The starting design is a 77-residue minibinder that lays its first and third helices against a tubulin/FtsZ GTPase domain-containing protein. All structures and binding effects described here are computed, not measured.

Target sequence: MREIVHIQAGQCGNQIGAKFWEVISDEHGIDPTGTYHGDSDLQLDRISVYYNEATGGKYVPRAILVDLEPGTMDSVRSGPFGQIFRPDNFVFGEPLHRGRRAG

Starting design: SSEMTKKLKELLEEFIKEFREARKRNGGVYNEEEEKVLKKYIDKMKETVRENLSSDEAEEFKEWLEDYLEFAVEVLQ

A model of the two together, with the target as the first chain:
């Protein structure tokens, strides 16, 4: 299983990662709720590599979002595909990240 | 900064498009053309960071960006 880490280096890194998964999800036929709407077995095979299947047939990116600043989690979740990430994959990171990115 | 973030997001979208076009031209086999696209966008993103950040923060973030684009290559196949 491929290890996937989305490390937020301040607000900027978090937003870059969110954009990536937005583009990839749209390309693989996954809508903002995590529901697959495509009709290709090839897409489904690729989806299983990059996403975990959750309860209710929802697909969740294999990503861990590290957030050291208040409000960054809310910013990601309010974006176009922000609801696709599991709340449990948001973690407060190490102090090194907190002071190193100007946003 | 919000301006740096906007530029980096634009570069990411351009990278994905250009990388996919190179893969299509090469029949889906990773090769020298695709590697040139990866290096081009790593350089562009690092340049954008240098223009907007200074000091040690810029170095850590540039390393993160390079690692992220290499990961993106694996996802884009």
């Amino acid at each position: 299983m491929r290890e996937i880490v989305h490390i937020q280096a301040g607000q900027c890194g978090n937003q870059i990662g969110a954009k990536f998964w937005e583009v990839i999800s749209d390309e693989h036929g996954i809508d903002p709720t995590g529901t697959y709407h495509g009709d290709s077995d090839l897409q489904l095979d690729r989806i299983s590599v990059y996403y975990n299947e959750a309860t209710g047939g929802k697909y969740v990116p294999r990503a861990i979002l590290v957030d050291l600043e208040p409000g960054t989690m809310d910013s990601v979740r309010s974006g176009p595909f922000g609801q696709i990430f599991r709340p449990d994959n948001f973690v407060f990171g190490e102090p090194l990240h907190r002071g190193r990115r100007a946003g | 900064s919000s301006e740096m973030t906007k530029k980096l997001k634009e570069l990411l979208e351009e990278f994905i498009k250009e990388f996919r076009e190179a893969r299509k031209r090469n029949g889906g086999v990773y090769n020298e053309e695709e590697e040139k696209v990866l290096k081009k966008y790593i350089d562009k993103m690092k340049e954008t960071v240098r223009e907007n950040l200074s000091s040690d923060e810029a170095e850590e973030f540039k390393e993160w960006l390079e690692d992220y684009l290499e990961f993106a290559v694996e996802v884009l196949q």

Helix 1 follows the target helix from Cys12 to Glu27, with binder Glu13 and Arg20 forming salt bridges to target Lys19 and Glu27. Helix 3 covers a hydrophobic patch around target Phe20. Each step alters the best binder so far, called the reference.

## Step 1: positions 68 and 75

Changing tyrosine 68 to leucine and valine 75 to leucine raises predicted affinity. Leu68 keeps target Phe20 but gives up His6 and Gly17. Leu75 retains target Phe20, Ile24 and Tyr50 and adds a backbone hydrogen bond to His28, while binder Glu74 loses its backbone bond to target Tyr50. Neither substitution can be credited alone, and both enter the reference.

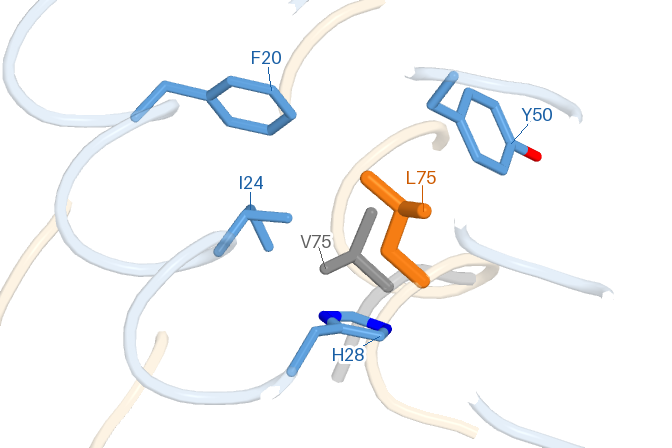
Valine 75 (gray, overlaid on the new pose) to leucine (orange), with target Phe20, Ile24, His28 and Tyr50 (blue). These views use one predicted model apiece and draw its polar contacts as dashes; the text follows the consensus of the predictions, so the two can differ.

## Step 2: positions 71 and 76

With phenylalanine 71 to leucine and leucine 76 to lysine, the design scores far below the reference. It cannot be placed reliably on the target. Previously, Phe71 met target Ile4, Phe20, Trp21 and Tyr50, and Leu76 met Ile24 and Glu27. Either removing the ring or putting a charge beside target Ile24 could be responsible.

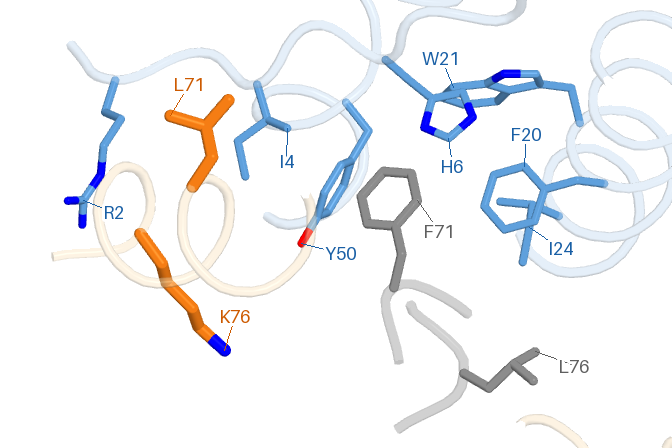
Phenylalanine 71 to leucine and leucine 76 to lysine, overlaid on the earlier pose near target Phe20, Trp21, Ile24 and Tyr50.

## Step 3: positions 8 and 65

Leucine 8 to phenylalanine, paired with leucine 65 to valine, is expected to hurt greatly. Both leucines lay against target Ile16, Leu65 only marginally, and the variant has no dependable pose. The fit here may not tolerate a bulky ring or a shorter, branched side chain.

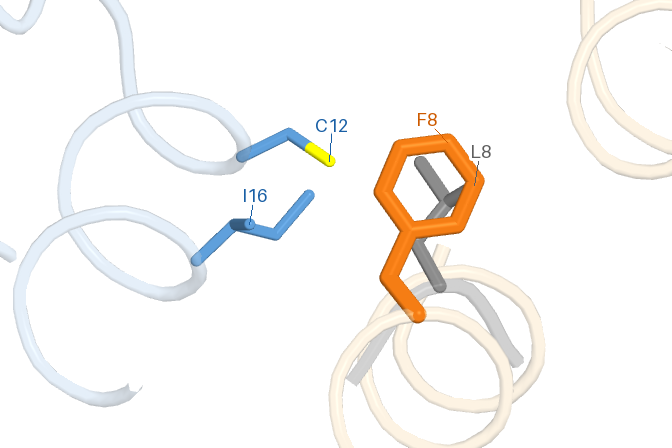
Leucine 8 to phenylalanine beside target Cys12 and Ile16.

## Step 4: positions 63 and 71

Glutamate 63 to arginine with phenylalanine 71 to leucine gives much higher predicted affinity, and both are carried forward. Position 63 has no persistent target contact before or after, while Leu71 keeps target Phe20 and Tyr50 but loses Ile4 and Trp21. These contacts do not explain the gain. Since Leu71 is tolerated here, Lys76 becomes the likelier cause of the loss in step 2.

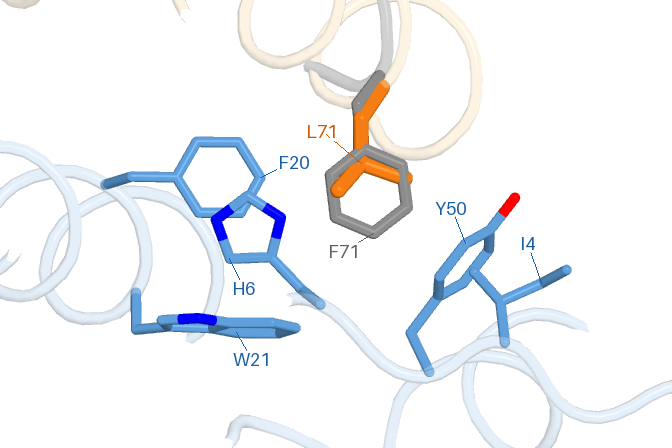
Phenylalanine 71 to leucine among target Ile4, His6, Phe20, Trp21 and Tyr50.

## Step 5: positions 8 and 65

A variant with leucine 8 to lysine and leucine 65 to methionine badly underperforms in silico. Its placement is too uncertain to show new contacts. Lysine would bring a charge to where Leu8 covered target Ile16, a plausible penalty, although the methionine may also contribute.

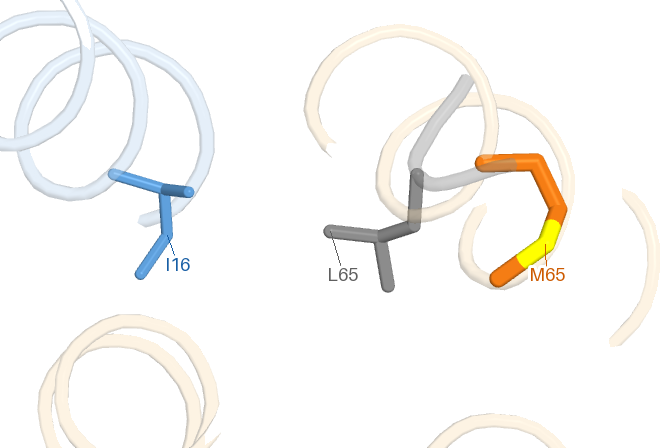
Leucine 65 to methionine, overlaid on the earlier pose beside target Ile16.

## Step 6: position 77

Predicted affinity is lower after changing glutamine 77 to tyrosine. This terminal residue keeps its backbone hydrogen bond to target Arg46, and the ring finds no new partner. The contacts leave the decline unexplained.

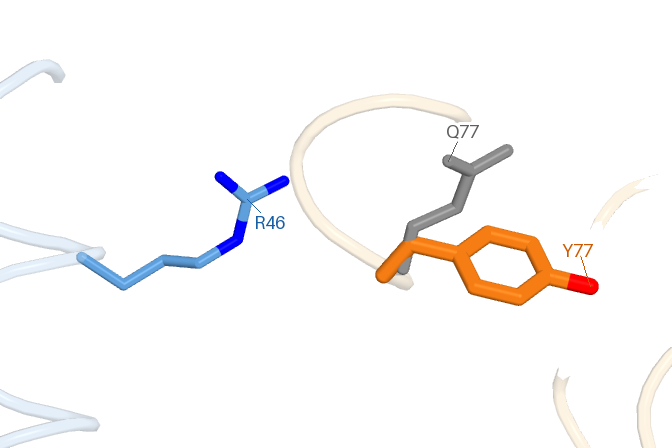
Glutamine 77 to tyrosine near target Arg46.

## Step 7: position 65

Leucine 65 to methionine, now alone, scores far below the reference. Met65 engages target Ile16 more fully than leucine did, and binder Leu71 gains target His6, so added contact is no guarantee of improvement. Leu65 may matter mainly for holding the binder's own helices in place. The loss in step 5 therefore cannot simply be assigned to Lys8.

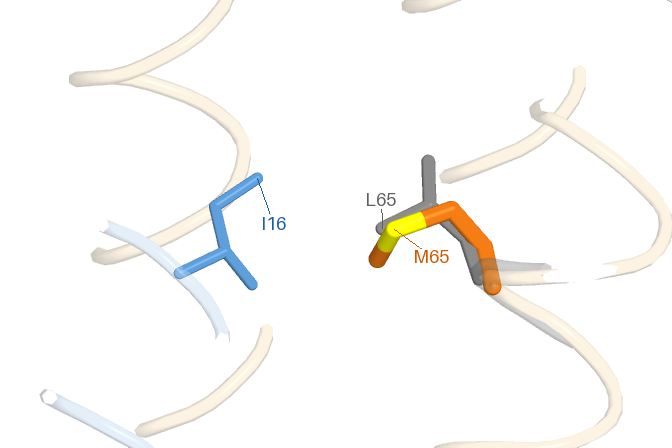
Leucine 65 to methionine beside target Ile16.

## Step 8: position 77

Glutamine 77 to arginine leaves predicted affinity essentially unchanged and is not retained. The hydrogen bond to target Arg46 persists, as it did with tyrosine, consistent with a bond made by the binder's backbone.

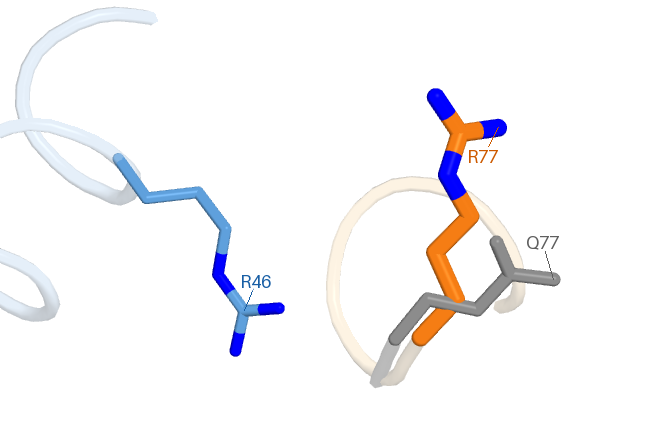
Glutamine 77 to arginine near target Arg46.

## Step 9: positions 61 and 72

Together, phenylalanine 61 to leucine and alanine 72 to proline are expected to hurt severely. Phe61 had rested on target Cys12 and Ala72 on Phe20, but no credible arrangement emerges for the variant. Proline lacks the amide hydrogen that a helix needs and probably distorts helix 3, though its effect is not isolated.

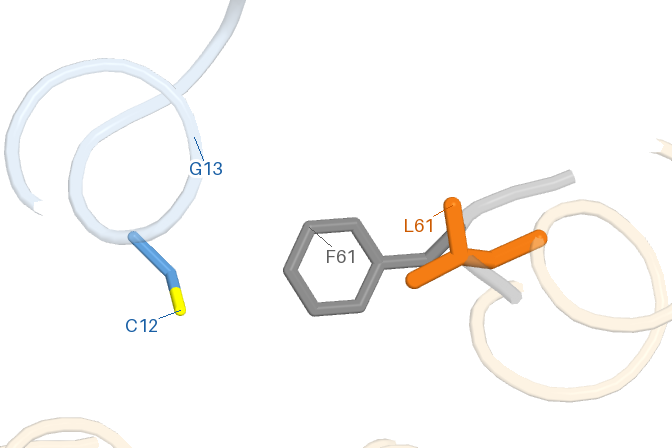
Phenylalanine 61 to leucine, overlaid on the earlier pose by target Cys12 and Gly13.

## Step 10: positions 9 and 72

Lysine 9 to serine with alanine 72 to tryptophan lowers predicted affinity sharply. Ser9 loses target Lys19 and only grazes Ile16. Trp72 extends from target Phe20 to Val23 and Ile24, and binder Phe61 gains target Gly13, but binder Leu12 loses target Phe20. The large indole may crowd helix 1 just as serine reduces that helix's contact.

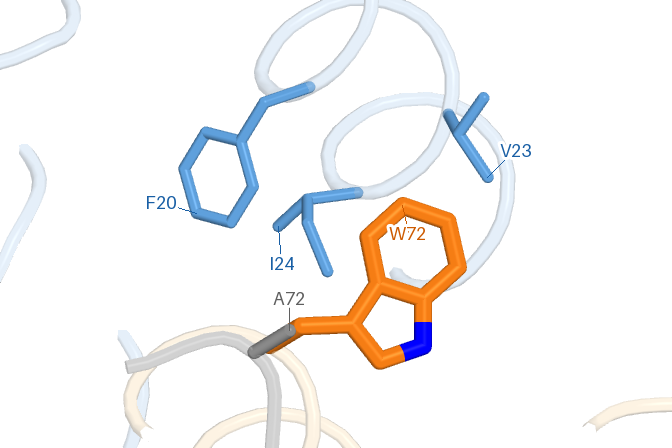
Alanine 72 to tryptophan against target Phe20, Val23 and Ile24.

## Step 11: position 16

The single substitution of isoleucine 16 to lysine scores far below the reference. Ile16 of the binder had covered target Val23, and the variant finds no well-defined pose. Replacing a hydrophobic partner with a charged one is the likely cost, even with target Glu27 nearby.

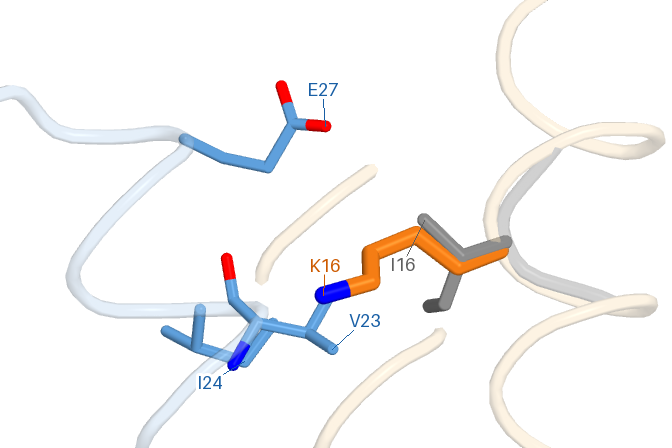
Isoleucine 16 to lysine, overlaid on the earlier pose near target Val23, Ile24 and Glu27.

## Step 12: position 5

Threonine 5 to valine scores about level with the reference and is not adopted. The similarly shaped valine keeps target Cys12 and Gln15, suggesting that the hydroxyl is dispensable. Binder Lys9 loses target Ile16 and binder Ala72 loses target Phe20, without evident net cost.

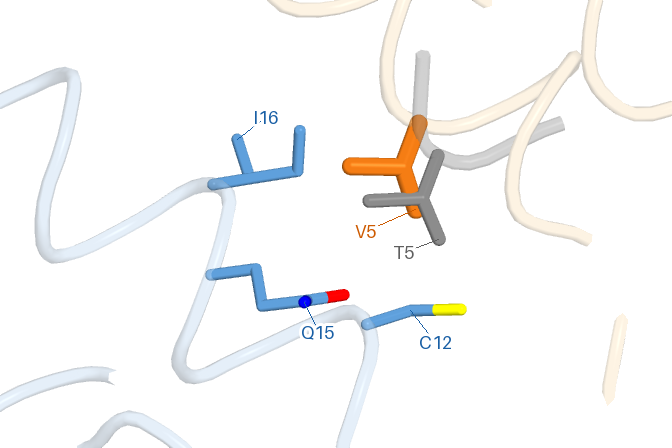
Threonine 5 to valine by target Cys12, Gln15 and Ile16.

## Step 13: position 71

Leucine 71 to methionine is expected to help, and the variant becomes the reference. Met71 keeps target Phe20 and Tyr50 and adds His6 and Trp21, probably because its flexible, sulfur-containing chain fits well among aromatic rings. Elsewhere, binder Glu74 gains a salt bridge to target Arg2, while binder Arg20 and Leu75 settle against target Glu27 and Ile47, respectively.

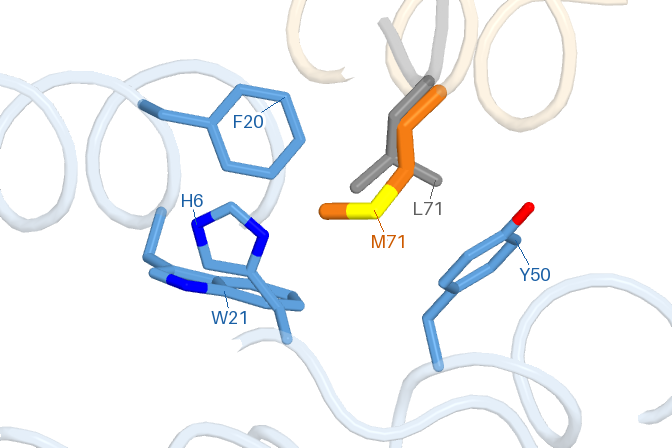
Leucine 71 to methionine among target His6, Phe20, Trp21 and Tyr50.

## Step 14: positions 64 and 74

Combining tryptophan 64 to glutamine with glutamate 74 to isoleucine gives far lower predicted affinity. Trp64 lay across target His6, Gln8, Gly13 and Ile16 and hydrogen-bonded to the Ile7 backbone, whereas glutamine only skims this region. Ile74 still meets target Tyr50 but can neither hydrogen-bond to it through its side chain nor pair with Arg2. Binder Leu75 also loses target Phe20, so several losses may contribute.

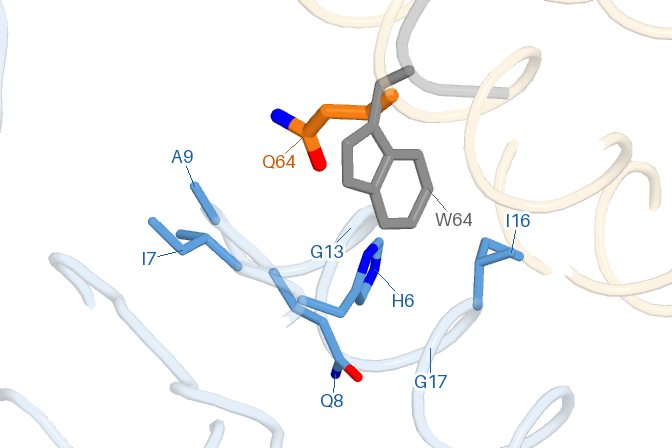
Tryptophan 64 to glutamine near target His6, Ile7, Gln8, Gly13 and Ile16.

## Step 15: position 64

On its own, tryptophan 64 to glutamine also underperforms heavily in silico. Gln64 hydrogen-bonds to the backbone of target Ala9, and binder Met4 and Phe61 gain target Cys12 and Gly13, as they did in step 14. These additions apparently cannot replace the broad indole surface and its bond to target Ile7. The separate effect of Ile74 remains unknown.

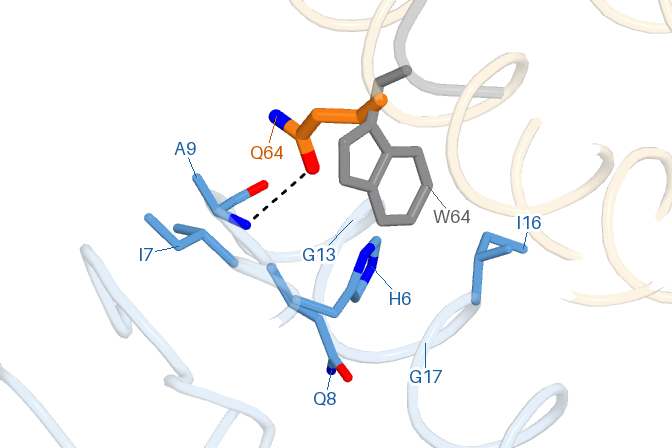
Tryptophan 64 to glutamine near target His6, Ile7, Gln8, Ala9 and Gly13.

## Step 16: positions 9 and 71

With lysine 9 to isoleucine and methionine 71 to phenylalanine, the design scores below the reference. Ile9 preserves contact with target Ile16 and Lys19. Phe71 keeps target Phe20 but trades His6, Trp21 and Tyr50 for Ile4, and binder Leu75 loses target Ile47. This suggests a poorer fit for the rigid ring, without excluding a cost from Ile9.

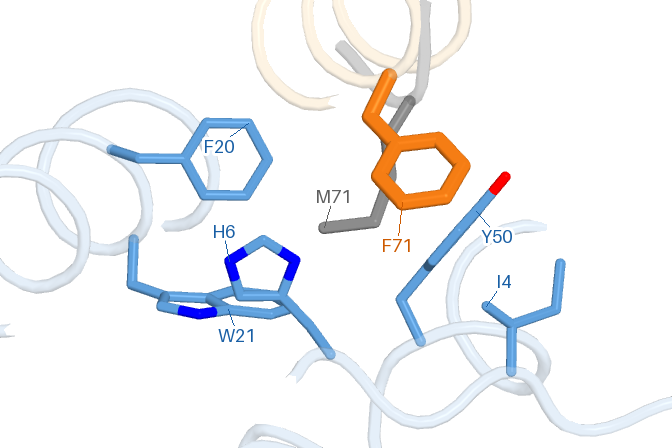
Methionine 71 to phenylalanine among target Ile4, His6, Phe20, Trp21 and Tyr50.

## Step 17: positions 9 and 75

Lysine 9 to tryptophan plus leucine 75 to threonine is expected to hurt greatly. Trp9 retains only target Lys19, and the smaller, more polar Thr75 loses target Phe20 and Ile47. Binder Met71, Glu74 and Arg20 lose contacts with target Trp21, Arg2 and Glu27, respectively, although binder Arg23 gains a salt bridge to Glu27. Thinner hydrophobic coverage is a plausible cause, but neither substitution is tested alone.

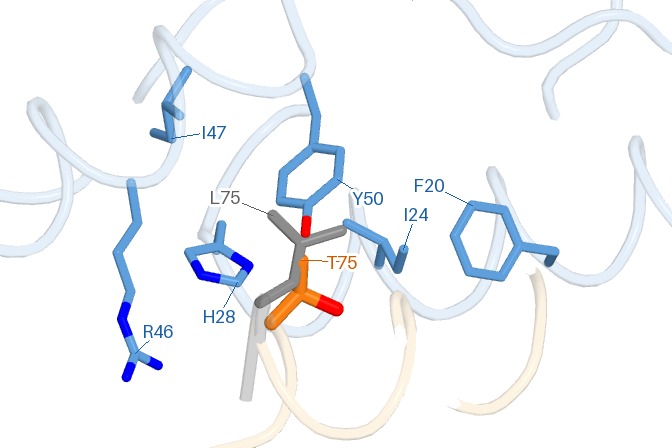
Leucine 75 to threonine near target Phe20, Ile24, His28, Ile47 and Tyr50.

## Step 18: position 75

Changing leucine 75 to phenylalanine makes predicted affinity much lower. Phe75 gains side-chain contact with target His28 and Tyr51 and a backbone hydrogen bond to Arg46, but loses Ile47. Binder Leu76 meanwhile leaves target Ile24 and Glu27, suggesting that the ring fits only at its neighbour's expense.

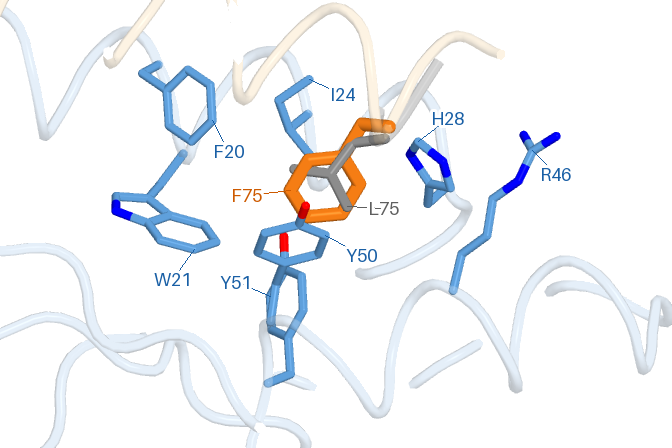
Leucine 75 to phenylalanine near target Phe20, Ile24, His28, Arg46, Tyr50 and Tyr51.

## What the predictions favor

The best design is the reference from step 13, which scores far above the start. It carries glutamate 63 to arginine, tyrosine 68 to leucine, phenylalanine 71 to methionine and valine 75 to leucine, and its interface is predicted with confidence.

Final design: SSEMTKKLKELLEEFIKEFREARKRNGGVYNEEEEKVLKKYIDKMKETVRENLSSDEAEEFKRWLEDLLEMAVELLQ

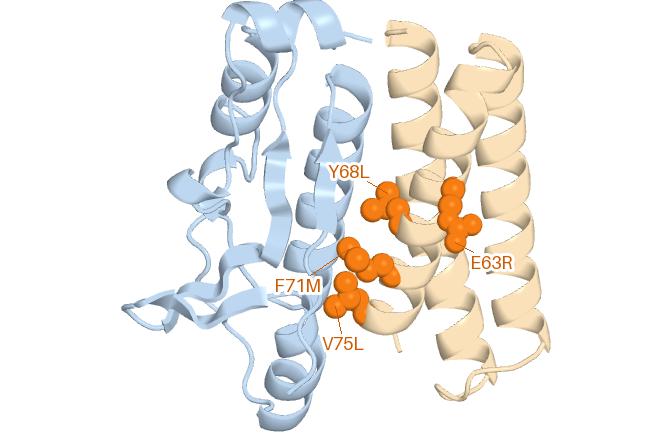
The final complex, with the target pale blue, the binder pale orange and side chains that differ from the start as orange spheres.

On binder helix 3, the predictions favor tryptophan at 64, against the target strand, and moderately sized hydrophobic residues around target Phe20. Methionine at 71 has the most direct support, alongside leucines at 68, 75 and 76. On helix 1, nonpolar Leu8, Leu12 and Ile16 cover the target helix. Binder Glu13, Arg20 and Glu74 complement the charges of target Lys19, Glu27 and Arg2, although their individual contributions are untested.

Binder position 5 tolerates valine and position 77 arginine. The predictions disfavor lysine at 16, glutamine at 64, methionine at 65, phenylalanine at 75 and, less strongly, tyrosine at 77. Paired substitutions also caution against charge at 8 or 76 and against proline or bulk at 72. Overall, they favor side chains that fit the hydrophobic surface while leaving their neighbours' contacts intact.